The target is the iron-only hydrogenase system regulator from Marinifilaceae.

Target sequence: METSAIWIFGVLIHDKEKEDGCVQKILVRYADSIKTRLDLFNVEHWEGHPHGLLLIQVIGSEEEMDLFEKEIYMIEGVEIQHMMFEP

Starting minibinder sequence: MEFNVRLPDGKIVRVIMRPRPDPDVPPGLTRWDADIYFEGRHVEAPGLPLPADADLERAARFLARLVARAAQ

The two are predicted to dock like this:
Amino acid sequence: METSAIWIFGVLIHDKEKEDGCVQKILVRYADSIKTRLDLFNVEHWEGHPHGLLLIQVIGSEEEMDLFEKEIYMIEGVEIQHMMFEP
Amino acid sequence: MEFNVRLPDGKIVRVIMRPRPDPDVPPGLTRWDADIYFEGRHVEAPGLPLPADADLERAARFLARLVARAAQ
Repeated sequence: METSAIWIFGVLIHDKEKEDGCVQKILVRYADSIKTRLDLFNVEHWEGHPHGLLLIQVIGSEEEMDLFEKEIYMIEGVEIQHMMFEP
Repeated sequence: MEFNVRLPDGKIVRVIMRPRPDPDVPPGLTRWDADIYFEGRHVEAPGLPLPADADLERAARFLARLVARAAQ
């Protein structure tokens, strides 16, 4: 096995006021583990829809990724999902 | 590569995945440009890194579900 598992998280921000920058704070704390961050759309033009959709690729242990996901999961106004690709 | 992803509620999301040549990508990975179309909306996911042998259908389904959820 020469490749590591790739974890890709989809983070949906429904309520920016409740979220209050908490997602960014967590991303900064995990910066060394984050390989790619993509902002999938600018919500300015999505009437009545969430304020952000992020795709975040991380490399790390399963334990580290479970903690990362749990921290974001606890933020009000936010949803998180993941997929994992094993080598 | 084009995927028509059927959601649990029967709605269809179209996902187009194109490989992106990138000499800086780590070994064993390939970068993809994805375009997601749903209910008249278009979302771009440029430069998504996946394993070179990744199941693109799984990636397409994941992107489709995210975009559909964001549209609700």

All structures and binding outcomes described here are computer predictions, not measurements.

The first round made the swap L48I in strand 4 of the binder, and it was predicted to be tolerated, with no real gain. The leucine had only grazed target I8, L38 and L55, whereas isoleucine settled against L38 and L55. Moving the branch point of this aliphatic side chain apparently mattered little, and the starting sequence remained the working design.

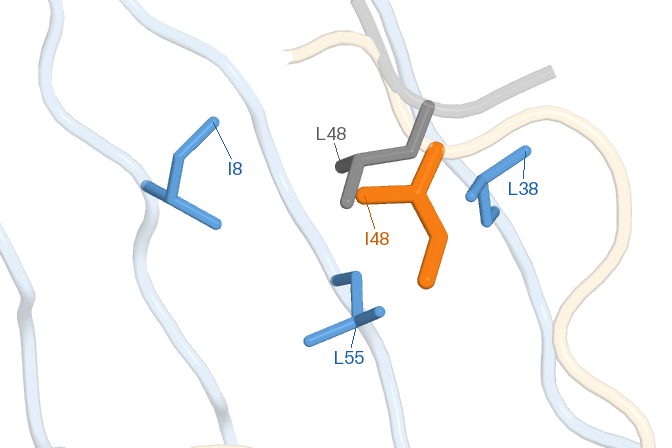
Close-up of L48I, with the old side chain in gray, the new one in orange, and target I8, L38 and L55 in blue. Dashes in these pictures mark polar contacts in a single prediction; some don't hold up in repeat predictions, and the text doesn't count them.

P26E, in a binder loop, was predicted to be advantageous. Proline had made no lasting contact with the target, but glutamate formed a salt bridge with target K35. The likely benefit was that a flexible acidic side chain could reach a positive charge that the loop had left unused. E26 entered the working design.

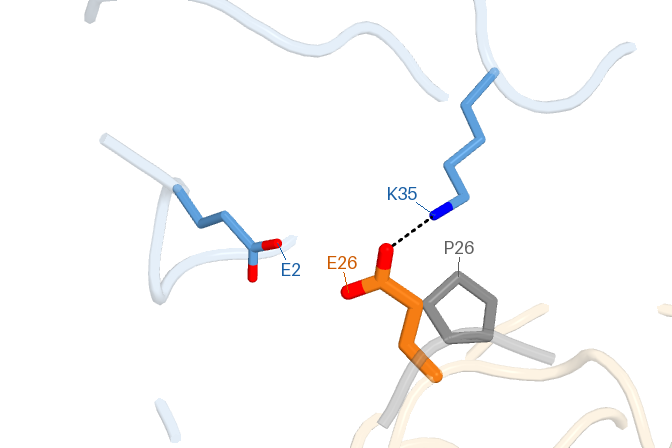
The P26E swap, shown with target E2 and K35.

Next came A59K in the binder's helix, predicted to be severely damaging. Alanine had rested against target M83, while lysine lay against F85 instead. Binder L48 gained a contact with target L55, but binder L50 and A54 lost target F85, and binder L63 lost target L55. A long, charged side chain seemed to unsettle this nonpolar patch, and the swap was dropped.

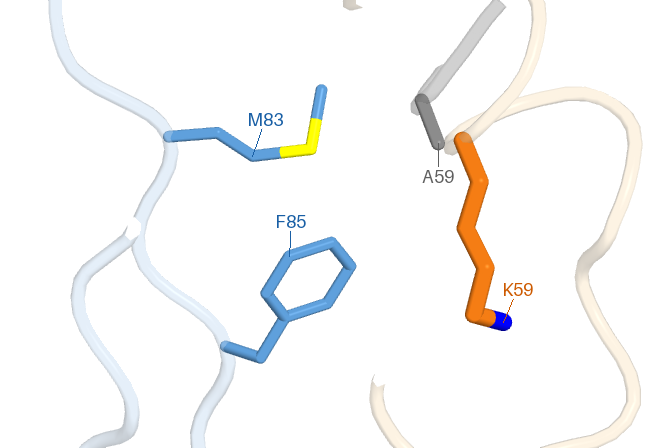
The A59K swap beside target M83 and F85.

The combination H42S/P51I/A70Y was also predicted to be severely damaging. In the working design, binder H42 had no steady partner, P51 in strand 4 lay against target I6 and F85, and A70 in the helix touched target W46 while its backbone hydrogen-bonded to target H51. The variant could not be placed reliably on the target, so its contacts were unknown. Losing the proline ring or crowding the helix end could have been responsible, but no single swap could be blamed, and none was kept.

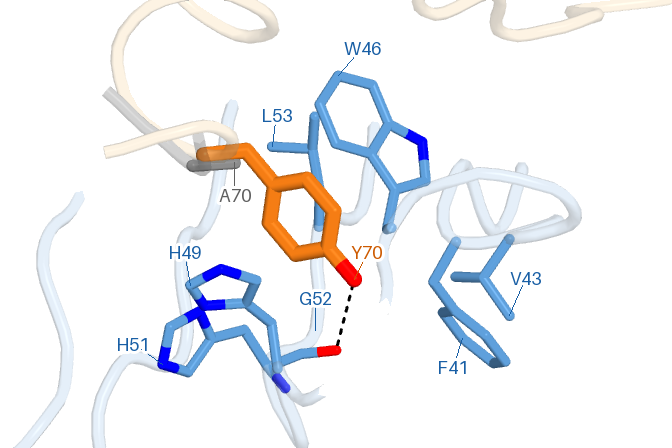
The A70Y swap among target residues including F41, W46, H49, H51 and L53.

For L66W, in the helix, the prediction was strongly damaging. Leucine had sat over target G10, where the absence of a side chain leaves room on the sheet. Tryptophan spread across target G10, V11, L12, L53, E79, I80 and Q81. These wider contacts did not explain the result, although the rigid indole may have been too large to let the helix sit comfortably. L66 was retained.

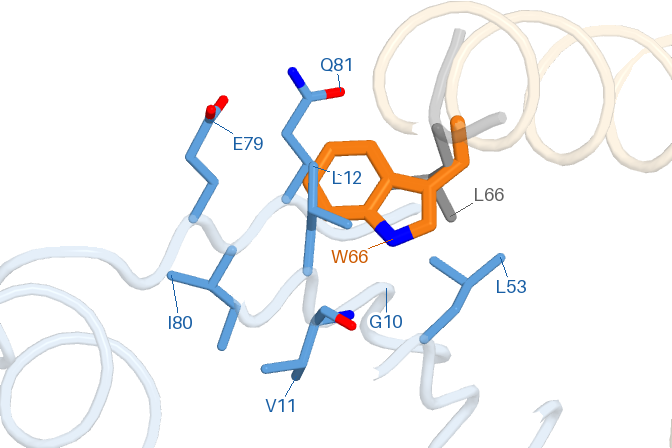
The L66W swap with target G10, V11, L12, L53, E79, I80 and Q81.

The following round joined H42L/L63R/A70K, a set predicted to be highly damaging. Binder H42 had lacked a stable contact, L63 had leaned on target L55, and A70 had met target W46 and H51. No trustworthy arrangement of the new complex emerged. Placing long cationic side chains on the largely nonpolar binding face of the helix was a plausible cause, though their separate effects were unresolved. The working design stayed as it was.

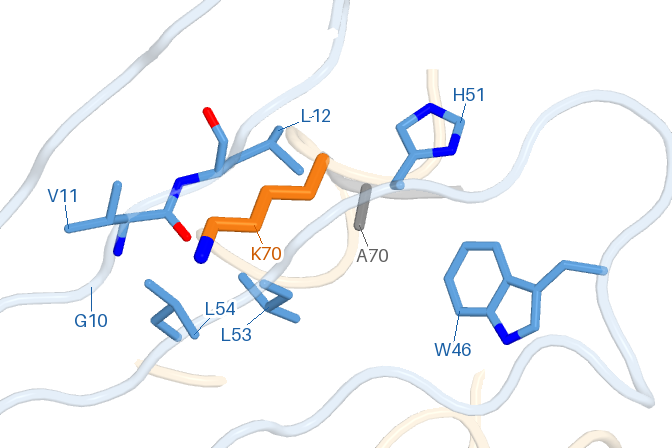
The A70K swap, overlaid on the earlier design's pose, near target L12, W46, H51 and L53.

E26D was predicted to be tolerated, leaving binding about level. Aspartate preserved the salt bridge from the binder loop to target K35 despite being a methylene shorter. This suggested that charge mattered more here than exact reach. With nothing gained, glutamate stayed.

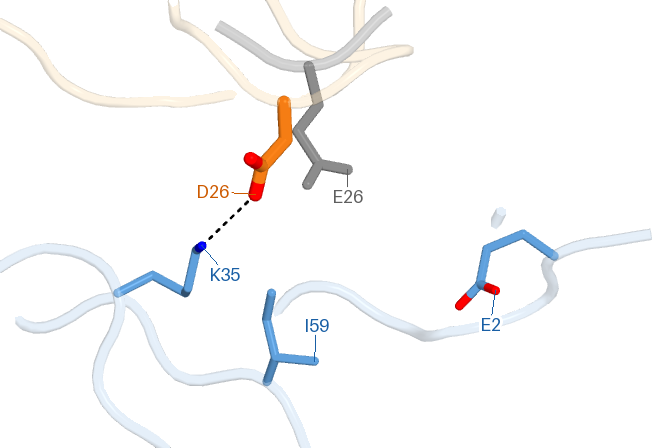
The E26D swap with target E2, K35 and I59.

An advantageous prediction followed for L29M, in binder strand 3. Both leucine and methionine lay against target I6, so the contacts alone did not account for the gain. The unbranched, more flexible methionine may have fitted the same surface more comfortably. M29 was carried forward alongside E26.

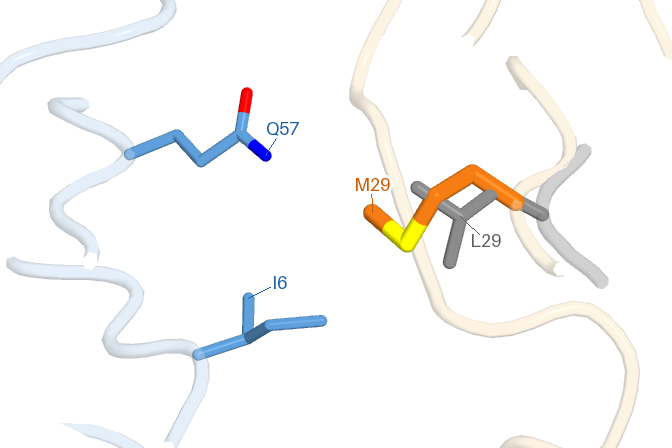
The L29M swap next to target I6 and Q57.

V67I, in the helix, was predicted to be tolerated but brought no advantage. Valine had only brushed target L53, whereas the larger isoleucine reached target W46. Binder F62 and L66 both picked up target L55, while F62 lost target G10. The packing seemed to have been redistributed without being improved, and valine was kept.

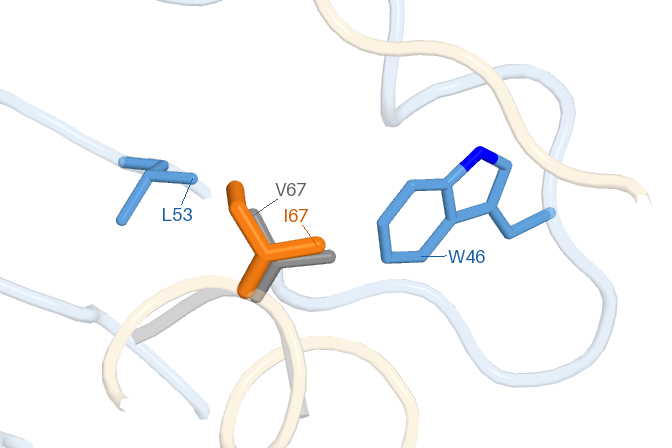
The V67I swap with target W46 and L53.

The same chemical change in binder strand 4, V43I, was predicted to be neutral. Either side chain nestled against target L40 and W46. This hydrophobic site evidently had room for a little more bulk but no need of it, so the working design was unchanged.

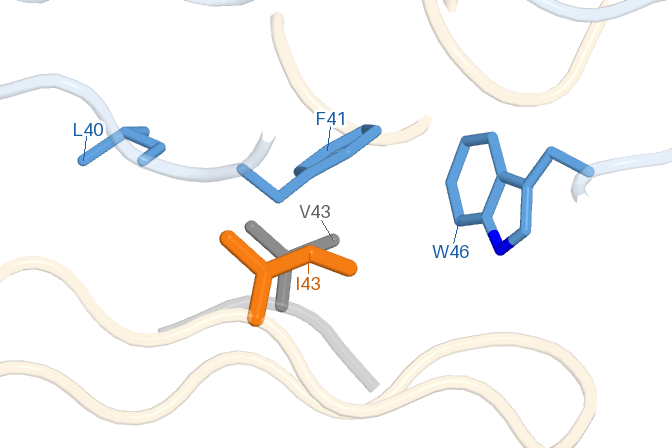
The binder's V43I swap beside target L40, F41 and W46.

Back in the loop, E26Y was predicted to be damaging. In the model of the current working design, glutamate only skimmed target K35, so the earlier salt bridge was not a constant feature. Tyrosine did lie against that lysine, but it carried no negative charge. Taken with the results for proline and aspartate, this pointed to electrostatic attraction as the useful property at position 26, and E26 remained.

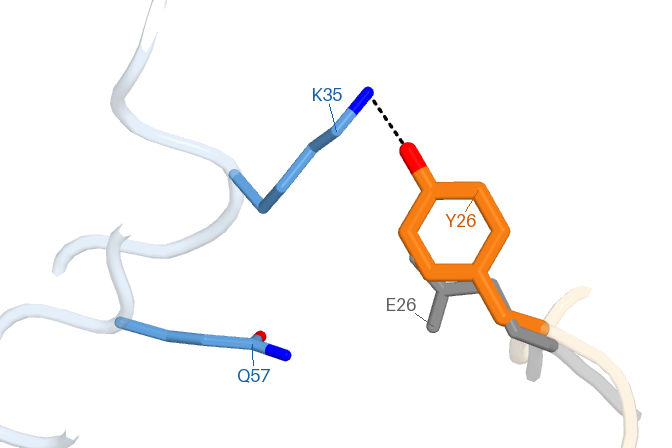
The E26Y swap with target K35 and Q57.

A71Y, near the end of the helix, was predicted to be tolerated without improving matters. Alanine had touched target W46, and tyrosine met target F41 instead. Meanwhile binder R41 lost target W46 and binder F62 lost target G10. The new aromatic contact may simply have offset those losses, and the swap was not adopted.

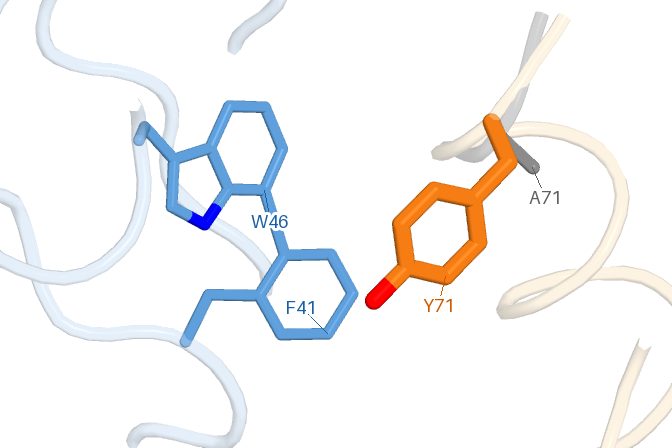
The A71Y swap beside target F41 and W46.

The prediction for I12V, in binder strand 2, was essentially unchanged. Neither residue made a persistent contact with the target, consistent with a conservative trim away from the interface having little effect. The working design kept isoleucine.

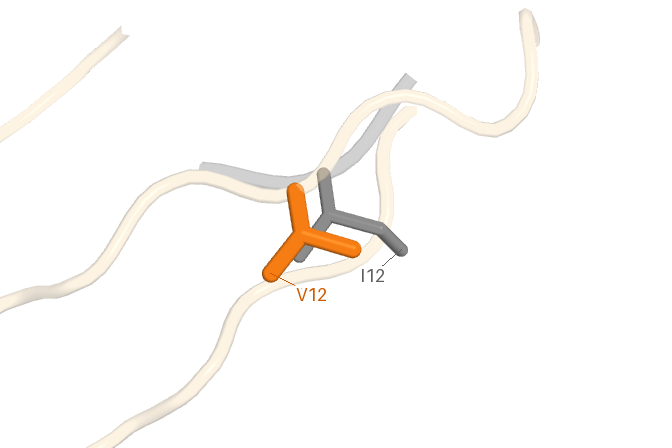
The I12V swap, with no target residue near enough to be drawn.

Together, M29L/R41V/A70W were predicted to be severely damaging. Binder position 29 still touched target I6, but shortening binder R41 exchanged its contact with target W46 for a glancing one with N42. Binder A70 had been only lightly in touch with target L12, W46 and H51, whereas tryptophan pressed against L12, N42, H49, H51 and L53 and made a backbone hydrogen bond to H51. Binder H42 and E44 also engaged target V43, and binder F62 lost target G10.

The set was rejected. It undid an earlier gain at position 29, so the tryptophan could not take all the blame. Still, every combination that enlarged A70 had fared very badly, suggesting that this part of the helix suited a small residue.

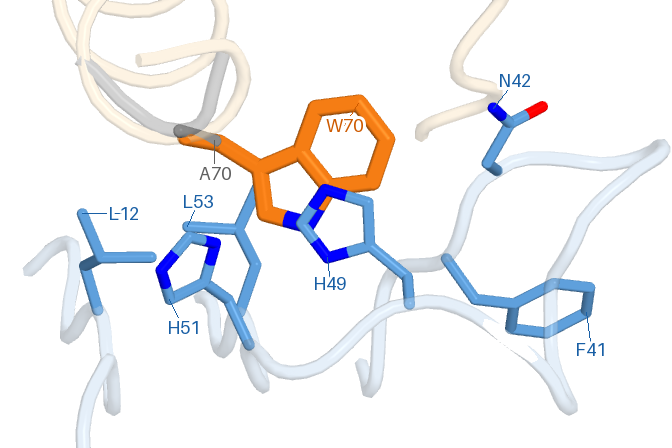
The A70W swap amid target L12, F41, N42, H49, H51 and L53.

E26P/A34V/Y37D was predicted to be damaging. Proline removed the loop's light contact with target K35, and binder F62 lost target G10. Binder positions 34 and 37, in strand 3, had no steady contact with the target before or after. Loss of the acidic residue at 26 fitted the earlier rounds, although the other swaps might also have affected the binder's own fold. None was carried forward.

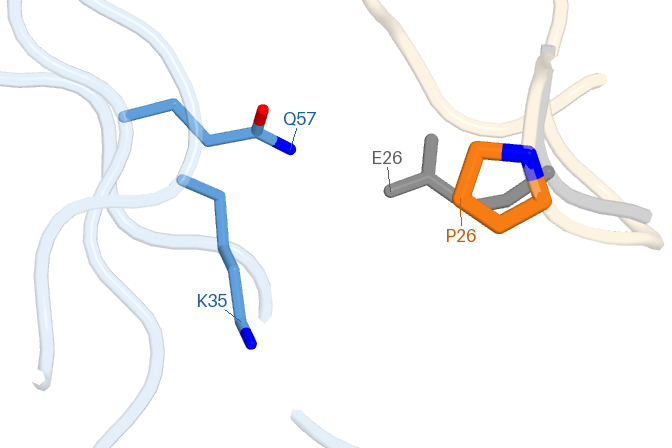
The E26P swap with target K35 and Q57.

The round combining V25I/A59L/A71S was predicted to be advantageous. Binder position 25, in the loop, remained without a steady partner, and serine at 71 touched target W46 as alanine had. Leucine at 59 kept the contact with target M83 while offering more nonpolar surface. Elsewhere, binder L48 met target L55, the backbone of binder P49 hydrogen-bonded to target Q57, and binder R58 leaned on target M83, while binder L50 and F62 lost target F85 and G10, respectively. This round alone could not divide the credit, and all three swaps joined the working design.

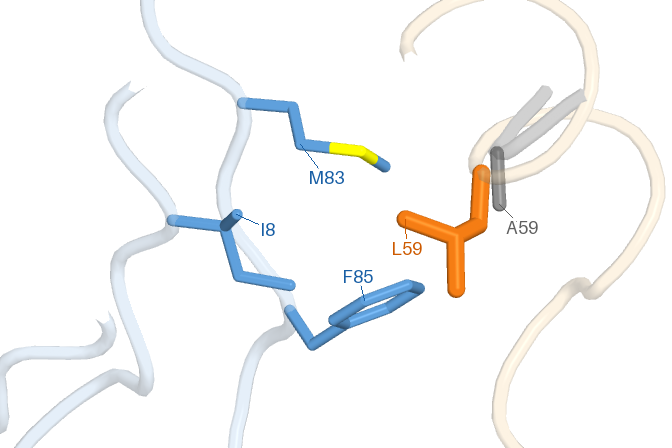
The A59L swap near target I8, M83 and F85.

The single reversion L59A was predicted to be damaging. Alanine still touched target M83, but the contacts just gained by binder L48, P49 and R58 disappeared. New ones from binder E44, A45 and P46 to target L40 and F41 evidently did not compensate. Because I25 and S71 were still present, this round isolated a contribution from L59, which probably helped seat the neighboring residues. Leucine stayed.

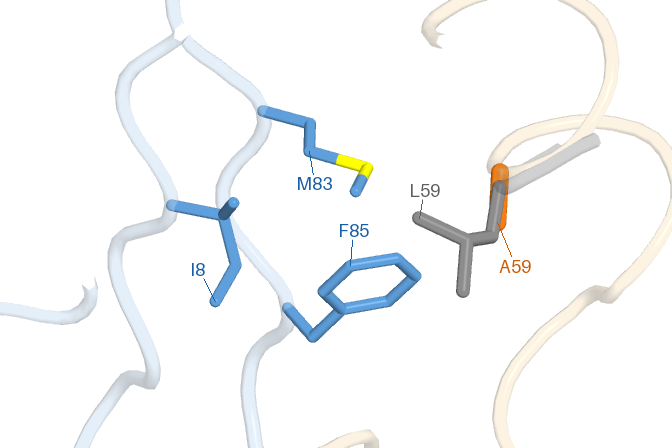
The L59A swap with target I8, M83 and F85.

Enlarging the same residue with L59W was likewise predicted to be damaging. Tryptophan reached beyond target M83 to I8 and L55, and binder L50 regained target F85, but binder F62 lost its contact with target I8. The indole may have competed with that phenylalanine for space. Leucine was retained, having outperformed both a smaller and a larger nonpolar residue.

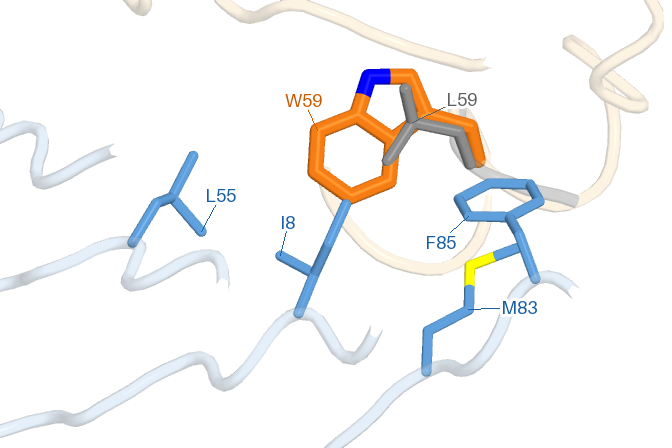
The L59W swap among target I8, L55, M83 and F85.

The best design overall carried V25I/P26E/L29M/A59L/A71S. It was predicted to bind far better than the starting design, and its interface was modelled with confidence.

Final sequence: MEFNVRLPDGKIVRVIMRPRPDPDIEPGMTRWDADIYFEGRHVEAPGLPLPADADLERLARFLARLVARASQ

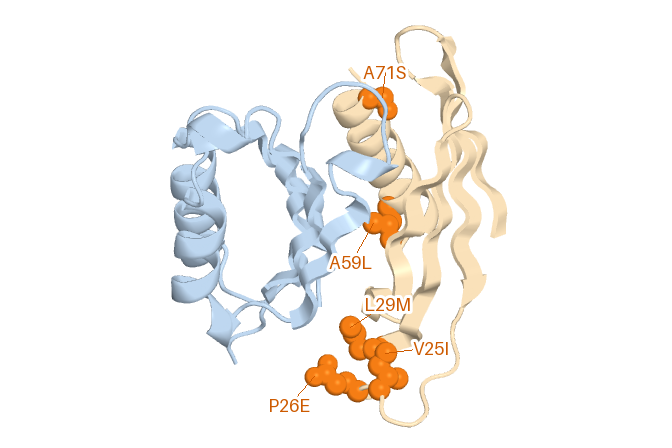
The whole final complex, with the target in pale blue, the binder in pale orange, and the side chains that differ from the start as orange spheres.

The predictions favored a binder that covered the target's sheet with nonpolar side chains of well-matched size. In the helix, binder L59 met target M83, F62 covered target I8, F9 and Q81 through M83, L63 met target L55, and L66 lay over target G10, L53 and Q81. From the binder's strands, M29 reached target I6, V43 met target L40, F41 and W46, L48 met target L38 and L55, and P51 touched target I6 and F85. Leucine was preferred at binder positions 59 and 66 and methionine at 29, while 43, 48 and 67 also accepted isoleucine.

Around this core, the predictions favored an acidic residue at binder position 26, facing target K35. Binder R69 paired with target E79, and binder R58 hydrogen-bonded to the backbone of target M84, though neither arginine was varied. The swaps to avoid were lysine or alanine at 59, tryptophan at 59 or 66, and loss of the charge at 26. Arginine at 63 and large residues at 70 also looked unfavorable, on evidence from combined swaps only. Touching more of the target was not enough to improve predicted binding, which appeared to depend on a suitable size and charge at each site.